Nanobody variants against an AbrB family protein from Priestia

The starting design is a 125-residue nanobody (VHH) that lays its long CDR3 loop along the strands of its target and rests one face of its framework against a helix. The target is an AbrB/MazE/SpoVT family DNA-binding domain-containing protein from Priestia. All structures and binding outcomes here are computer predictions, not measurements.

Target sequence: MKSTGIECVIREGGRVVIPSKLRSILAIRNKDILEIKKEHETIFLTKHDFVSVSIQEGYWYNPVDSKGRIVIPEDIRIQLNINNRDVLLVYMEDEFLVLKKQVE

Starting nanobody: QVQLVETGGGLVQPGGSLRLSCTASGFTFSDNKMNWVRQAPGKGLEWLSGISPGGDSTYYADSVKGRFTISRDNAKNTLYLQMNSLQPDDTAVYFCAKFGILDDEDDDEDDDQIWGQGTQVTVSS

In silico complex, binder last:
Amino acid sequence: MKSTGIECVIREGGRVVIPSKLRSILAIRNKDILEIKKEHETIFLTKHDFVSVSIQEGYWYNPVDSKGRIVIPEDIRIQLNINNRDVLLVYMEDEFLVLKKQVE
Amino acid sequence: QVQLVETGGGLVQPGGSLRLSCTASGFTFSDNKMNWVRQAPGKGLEWLSGISPGGDSTYYADSVKGRFTISRDNAKNTLYLQMNSLQPDDTAVYFCAKFGILDDEDDDEDDDQIWGQGTQVTVSS
Repeated sequence: MKSTGIECVIREGGRVVIPSKLRSILAIRNKDILEIKKEHETIFLTKHDFVSVSIQEGYWYNPVDSKGRIVIPEDIRIQLNINNRDVLLVYMEDEFLVLKKQVE
Repeated sequence: QVQLVETGGGLVQPGGSLRLSCTASGFTFSDNKMNWVRQAPGKGLEWLSGISPGGDSTYYADSVKGRFTISRDNAKNTLYLQMNSLQPDDTAVYFCAKFGILDDEDDDEDDDQIWGQGTQVTVSS
């Protein structure tokens, strides 16, 4: 897992903007569905493969909107104590976009 | 127009050196922290190094610390990356970038971020 040096601010309703450079690299477009999973203190997002079509326990599925935003599920925000205006650090690993709450 | 243009990439043998340059235009270069980031083939982005607006403070990822040196010349609006002791794992497209905190309340999803087109560095025997 490697830092991108990018920081995102989470806003009301759990919205975050995925940087356009990262969307280009991951081929993420408007209306694409992202698979979202929490492991420990870390949030993993990847583009959902509609060919496979399997919905999995422990995953959330949300669309990317026309402004490149994704909603981080409320359950995850509660579990990680993520609030409006918190900063999320952006990492990448293979095809995953990876977010961690900045402490302090 | 706002622009960052990287140059200086190329093919080099293991153990070799390259110096990358990044020329900025369309914004006040000297007011902004600048960064180098790379993307290896089939991989995501890896932040490598950052430098304060005045050049007084430099920062490095552990993977490049001691081998790479970031610098800037504010009179020439130019950012540099001196890369020494290059290894095959350093093969990547190298970008210079101006970052800000990305926030959905901005007019543009990338209004605080400027990226160059990248320059290819290939380390191969």

Numbering runs sequentially along each chain and follows no antibody scheme. In the binder's framework, Q39, L45, F95 and W115 cover target helix residues K21, L22 and I25, while binder E46 forms a salt bridge with target K2 and binder W47 pairs its backbone with target S3. In CDR3, F99 lies on target G5 and I6, and binder L102 makes backbone hydrogen bonds with target E7 and V9. The acidic binder residues D103, D104 and E105 face a basic patch made of target R11, R15 and R69. This design is the first running best.

1. What does L102→W, a much larger side chain in CDR3, do to the binder? Predicted affinity is lower. The leucine fits against target C8 and P19, whereas the tryptophan variant cannot be placed reliably on the target. Its double ring may be too bulky here, though there is no dependable structure to check that against.

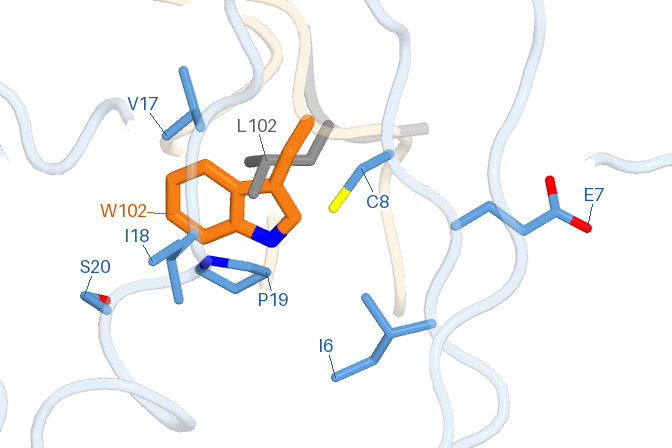
L102→W is shown near target C8, V17 and P19, with the old side chain gray, the new one orange and target residues blue. Here and below, any dashes link polar atoms that lie close in one sampled model; a bond that most other predictions lack is treated as absent in the text.

2. How does the far end of CDR3 take D110→S + Q113→K? The result is a large predicted loss. Binder D110 starts out hydrogen-bonded to the backbone of target S20, and binder Q113 only grazes target I6 and P19. The variant, which drops a negative charge and adds a positive one, has no trustworthy binding arrangement, and this step alone cannot assign the blame.

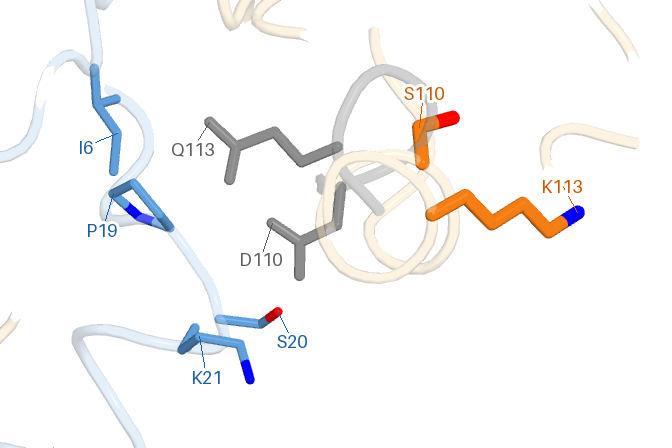
D110→S + Q113→K is shown with target I6, P19, S20 and K21.

3. Does the conservative pair L102→I + E105→D make a difference? Predicted affinity is about the same, so the start remains the running best. Binder I102 keeps the backbone bonds and trades contact with target P19 for V17, while the shorter binder D105 still makes a salt bridge with target R11. Similar chemistry appears to be doing similar work.

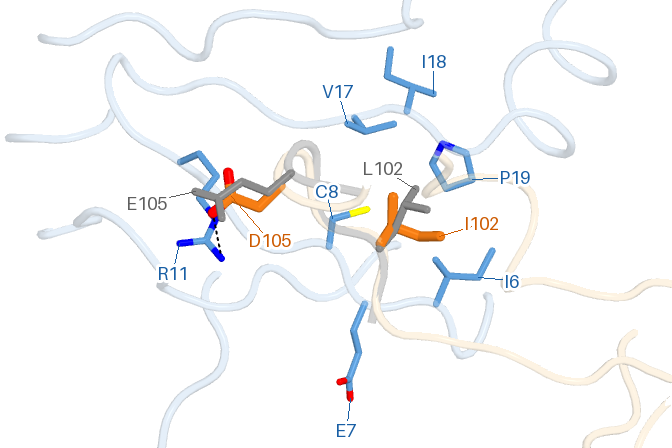
L102→I + E105→D is shown with target C8, R11, V17 and P19.

4. What about two neighbouring aromatic rings, L102→F + D103→Y? They are predicted to be tolerated, but are not kept. Binder F102 gives up the leucine's backbone pairing and packing, and binder Y103 stays on target V9 without the salt bridge to target R11. Binder Q113 gains contact with target I6, yet the contacts hardly explain why so much loss costs so little.

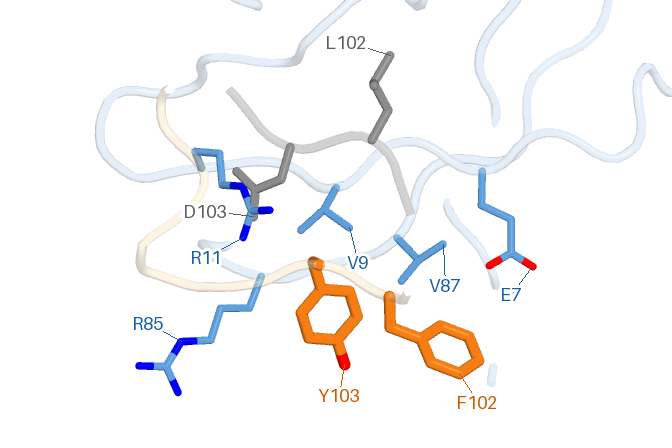
L102→F + D103→Y is shown near target E7, V9 and R11, with the old binder laid onto the new pose.

5. What happens when L102→I + D110→S are combined? The modelled interface holds level, and the running best stands. The isoleucine again meets target C8 and V17. Binder S110 lets go of target S20, but binder D111 takes up a hydrogen bond to it, which may compensate. Since serine is acceptable here, suspicion for step 2 leans toward Q113→K.

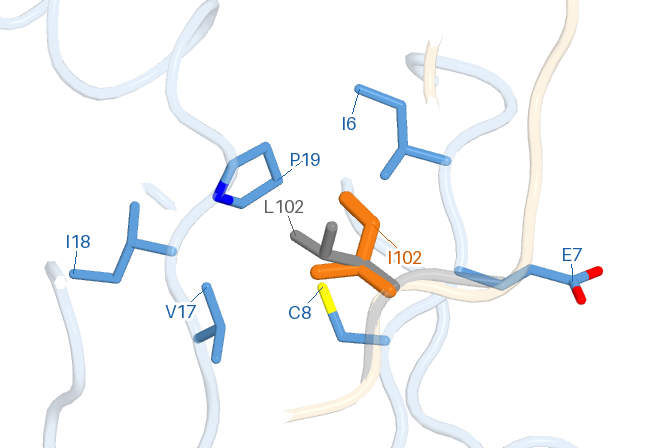
L102→I is shown with target E7, C8, V17 and P19.

6. How does the single mutation Q113→W fare? It is predicted to be severely damaging. The glutamine only brushes target I6 and P19, yet with tryptophan no convincing complex emerges. Together with step 2, this suggests that binder position 113 matters more than its light contact implies, perhaps by shaping the base of the loop.

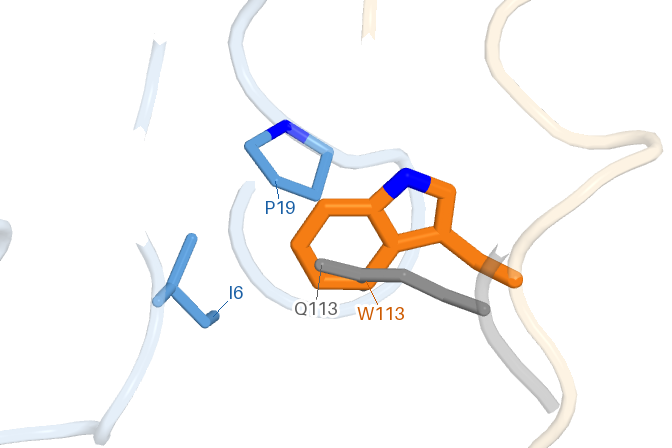
Q113→W is shown beside target I6 and P19.

7. What comes of G100→A + D112→N, one mutation near each end of CDR3? The modelled interface improves, and this becomes the running best. Binder residue 100 only skims target E7 before and after, and binder residue 112 has no lasting contact in either form. The gains lie elsewhere: binder L102 reaches target I6, and binder D111 takes over from D110 in hydrogen-bonding to target S20. Alanine may restrict a flexible backbone, or asparagine may ease repulsion within an acidic loop, but their effects are not separated.

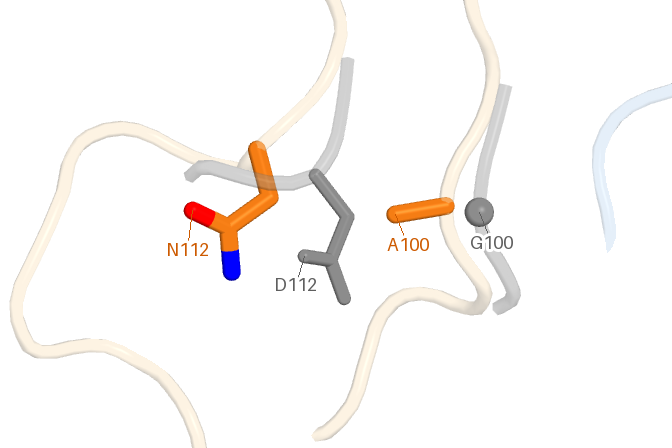
G100→A + D112→N is shown, with no target residue close enough to be drawn.

8. With those mutations in place, what does L102→M + D110→N do? Predicted affinity is essentially unchanged, and neither is carried forward. The flexible, nonpolar methionine preserves the backbone pairing and the contacts with target C8 and P19, though not I6. Binder residue 110 now has no regular partner to lose, and binder D104 slips off target R11 at no evident cost.

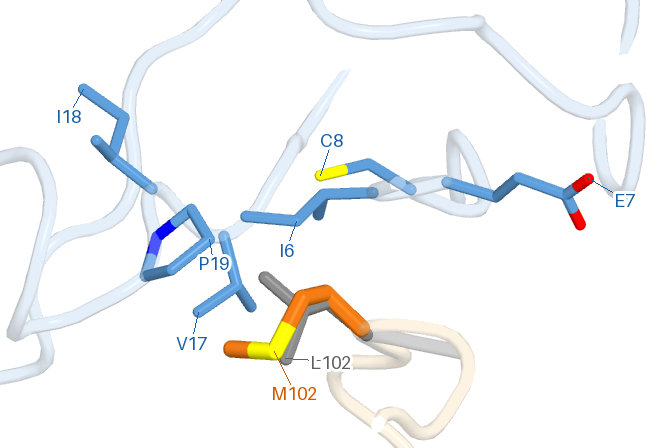
L102→M is shown with target I6, C8 and P19.

9. How does the loop respond to two positive charges, L102→K + E105→K? The pair is predicted to be tolerated, leaving the running best in place. Binder K102 loses the backbone pairing and only glances off target V9 and R11, and the salt bridges from binder positions 103 and 105 to target R11 disappear. Binder D108 forms a new one with target R69, so the loop may compensate by using another of its acids.

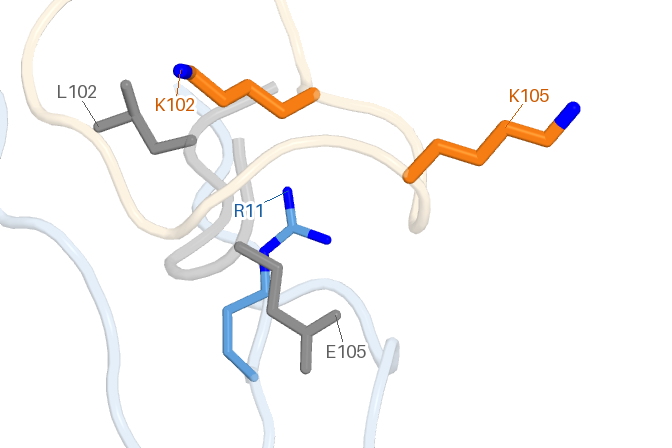
L102→K + E105→K is shown near target R11, with the old binder laid onto the new pose.

10. What does L102→I do by itself? It brings a predicted gain and joins A100 and N112 in the running best. The isoleucine keeps the backbone bonds and the contacts with target I6, C8 and P19, and adds target V17. Binder D104 also reaches that valine, although binder E105 loses its salt bridge to target R11. Branching close to the backbone suits a strand and plausibly fills this nonpolar patch more fully. Steps 3 and 5 include the same mutation without a gain, so its value seems to depend on the surrounding sequence.

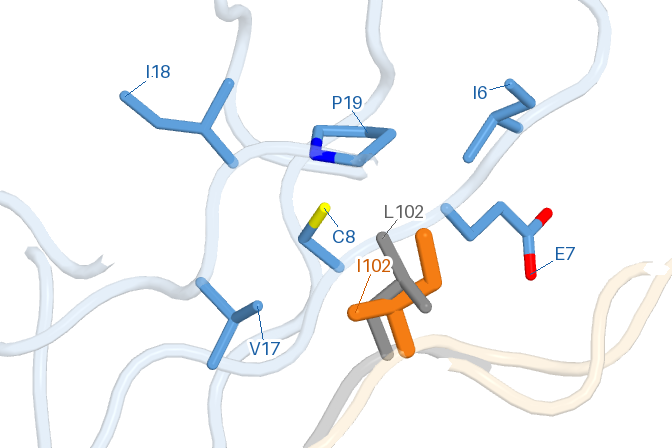
L102→I is shown among target I6, C8, V17 and P19.

11. What follows from exchanging an acid for a ring, D104→Y? The modelled interface deteriorates. Tyrosine still lies against target V17 and R69, but it cannot make the aspartate's salt bridges to target R15 and R69. The likely cost is giving up charge pairing without finding any new partner.

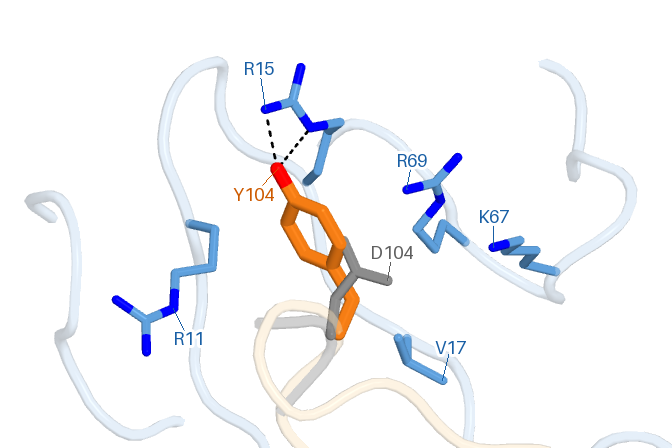
D104→Y is shown with target R15, V17 and R69.

12. And what of D103→V, one position earlier? Predicted affinity is far lower. The aspartate rests on target V9 and pairs with target R11. The valine instead takes the backbone bonds to target E7 and V9, while binder I102 loses its hold on target I6 and E7. The loop appears to slide by one residue, pulling the isoleucine out of its seat.

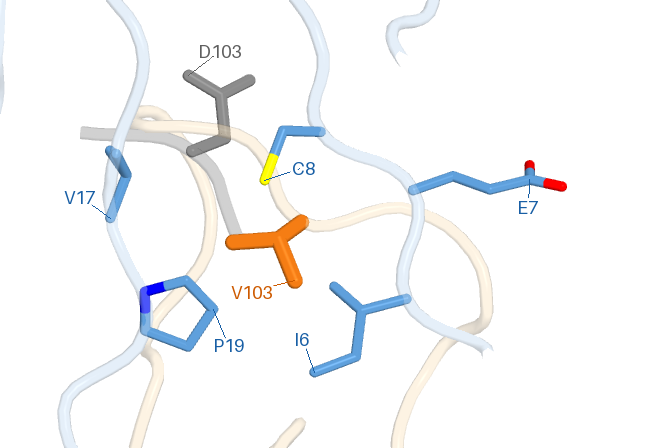
D103→V is shown near target I6, E7 and C8, with the old binder laid onto the new pose.

13. Where do two glutamates, F99→E + D111→E, leave the design? They give a large predicted loss. In the running best, binder F99 covers target G5 and I6 and binder D111 hydrogen-bonds to target S20, but the variant finds no reliable placement. Putting a charge on a nonpolar contact is a plausible cause, though lengthening the acid at 111 could also contribute.

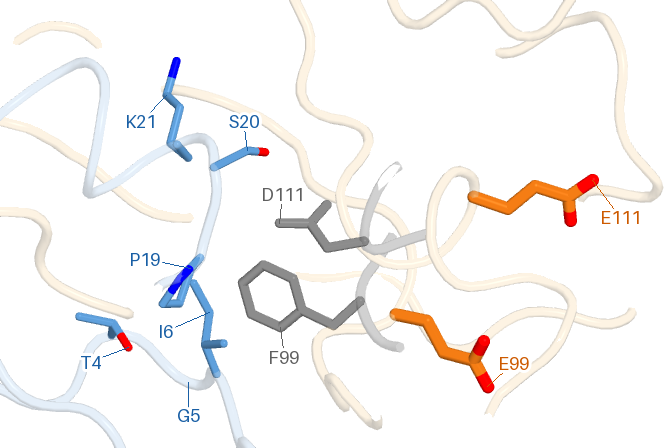
F99→E + D111→E is shown near target G5, I6 and S20, with the variant laid onto the earlier design's pose.

14. Does D103→L behave any differently from the valine? It too is predicted to be severely damaging. The leucine has no salt bridge to target R11 and only faint contact with target V9 and R85. Binder I102 again comes away from target I6 and E7, and from C8 as well. The aspartate seems to help align this version of the loop, although tyrosine is tolerated there alongside F102 in step 4.

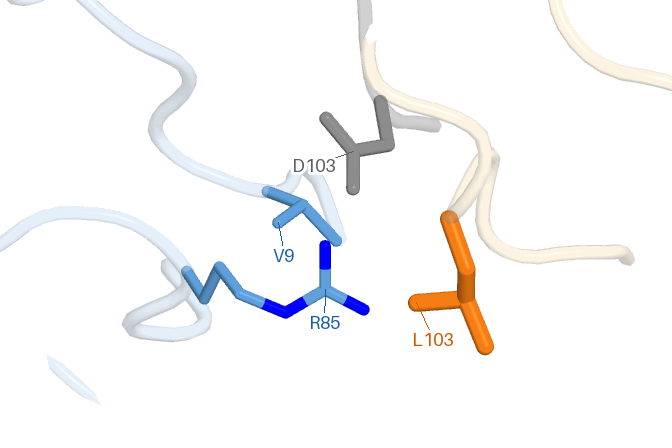
D103→L is shown near target V9 and R85, with the old binder laid onto the new pose.

15. What is the effect of two hydroxyl-bearing side chains, F99→Y + D104→S? The modelled interface deteriorates sharply. Binder Y99 keeps the phenylalanine's contacts and adds a hydrogen bond to the backbone of target T4. Binder S104, however, loses the bridges to target R15 and R69 and scarcely reaches V17, while binder L45 and I101 part from target M92 and E7, respectively. The lost bridges echo step 11, but either mutation could be responsible.

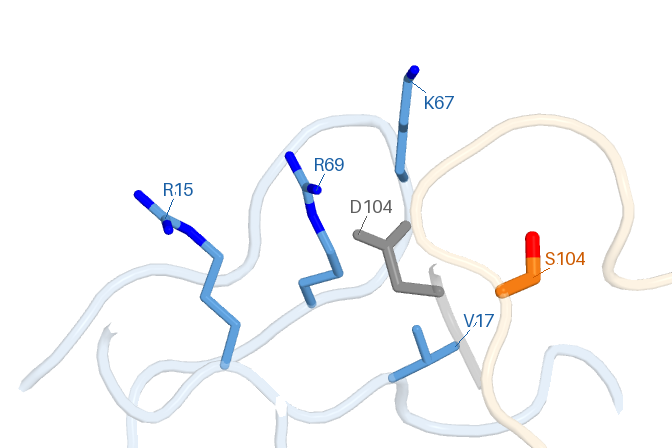
D104→S is shown with target R15, V17, K67 and R69.

16. How does replacing adjacent isoleucines, I101→G + I102→H, turn out? Predicted affinity is lower. Neither new residue stays in touch with the target, so the backbone pairing and its surrounding packing go. The binder shifts, and its D103 leaves target V9 and R11. A flexible glycine and a polar histidine probably support this extended segment less well than the isoleucines do.

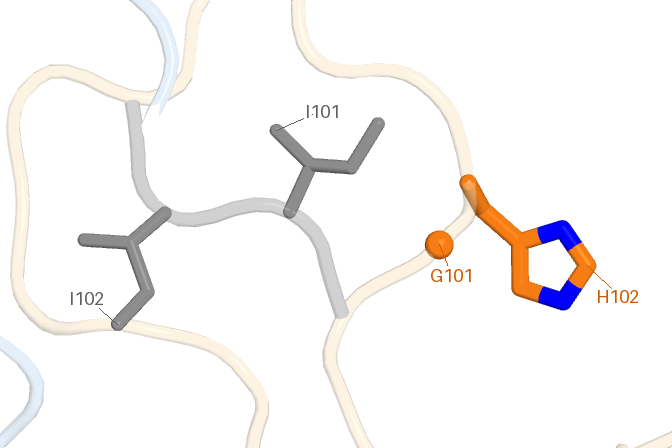
I101→G + I102→H is shown with the old binder laid onto the new pose and no target residue close enough to be drawn.

17. What happens when two acids are replaced at once, D104→P + E105→Y? The pair is predicted to be advantageous, and both enter the running best. The salt bridges to target R15 and R69 go, but binder P104 nestles against target R11, V16 and V17, and binder Y105 lies along target R11. Binder I101 gains target C8, and binder E109 gains hydrogen bonds to target S20. Unlike tyrosine or serine at 104, proline may fix the backbone in a shape that repays the lost charge, though its share cannot be separated from that of Y105.

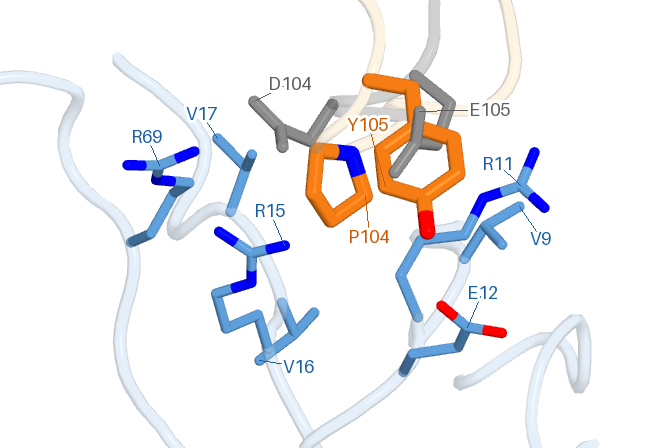
D104→P + E105→Y is shown with target R11, R15, V16, V17 and R69.

18. How do aromatic rings compare with the isoleucines, in I101→Y + I102→F? Predicted affinity is much lower. Binder Y101 loses contact with target E7, C8 and V9, and binder F102 touches target E7 and V9 without the backbone bonds. The binder moves, taking its D103 and P104 off target R11, and new polar contacts elsewhere apparently do not make up for it. With step 16, this suggests that the segment's shape matters more than its bulk.

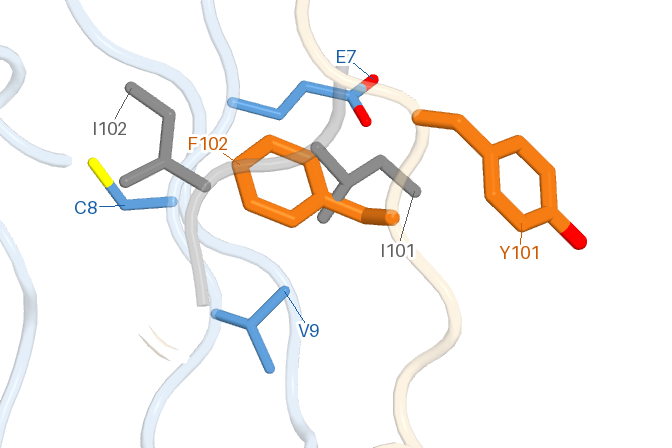
I101→Y + I102→F is shown near target E7, C8 and V9, with the old binder laid onto the new pose.

19. What does moving a negative charge along the loop, P104→E + E109→L, bring? It brings a predicted loss. Binder E104 restores salt bridges to target R15 and R69 but lacks the proline's contact with target V16 and V17. Binder L109 forfeits the glutamate's hydrogen bonds to target S20 and its salt bridge to target R23. The regained bridges seem not to offset these losses, and neither mutation can be singled out.

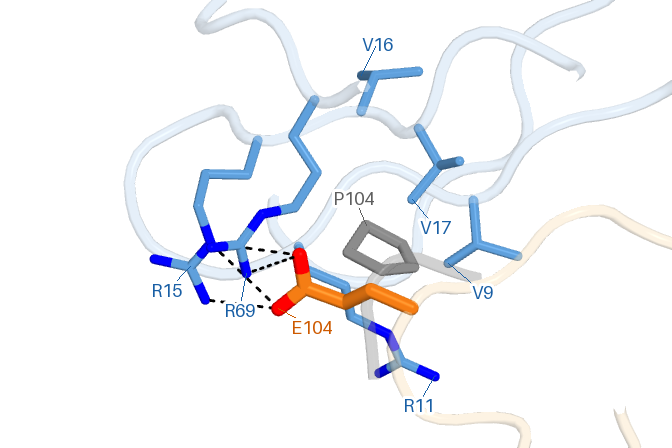
P104→E is shown with target R11, R15, V16, V17 and R69.

The best design overall is the one from step 17, carrying G100→A + L102→I + D104→P + E105→Y + D112→N. Its predicted affinity is far higher than that of the start, and its interface is modelled with confidence.

Final nanobody: QVQLVETGGGLVQPGGSLRLSCTASGFTFSDNKMNWVRQAPGKGLEWLSGISPGGDSTYYADSVKGRFTISRDNAKNTLYLQMNSLQPDDTAVYFCAKFAIIDPYDDDEDDNQIWGQGTQVTVSS

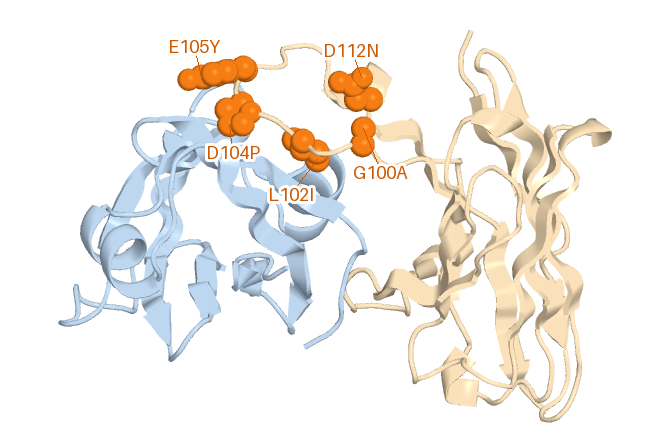
The whole final complex is shown with the target pale blue, the binder pale orange and the side chains that differ from the start as orange spheres.

Against this target, the predictions favor a CDR3 that pairs its backbone with target E7 and V9 and surrounds that pairing with branched, nonpolar side chains. Isoleucines at binder positions 101 and 102 do this, with I102 covering target I6, C8, V17 and P19. Next to them, the predictions favor binder D103 for its salt bridge to target R11, followed by proline and tyrosine together at 104 and 105, so the basic patch need not be met with acids throughout. The binder pair A100 and N112 is also favored, apparently for indirect reasons.

Around this core, binder F99 supplies a ring over target G5 and I6, binder E109 an acid for target S20 and R23, and binder D107 another for target K67. The framework contacts through binder Q39, L45, E46, W47, F95 and W115 complete the interface, though no step tests them. The predictions disfavor tryptophan at binder position 102 or 113, valine or leucine at 103, and tyrosine at 104. They also count against replacing both isoleucines with the glycine and histidine pair or the aromatic pair, each of which disrupts the backbone pairing and shifts the binder.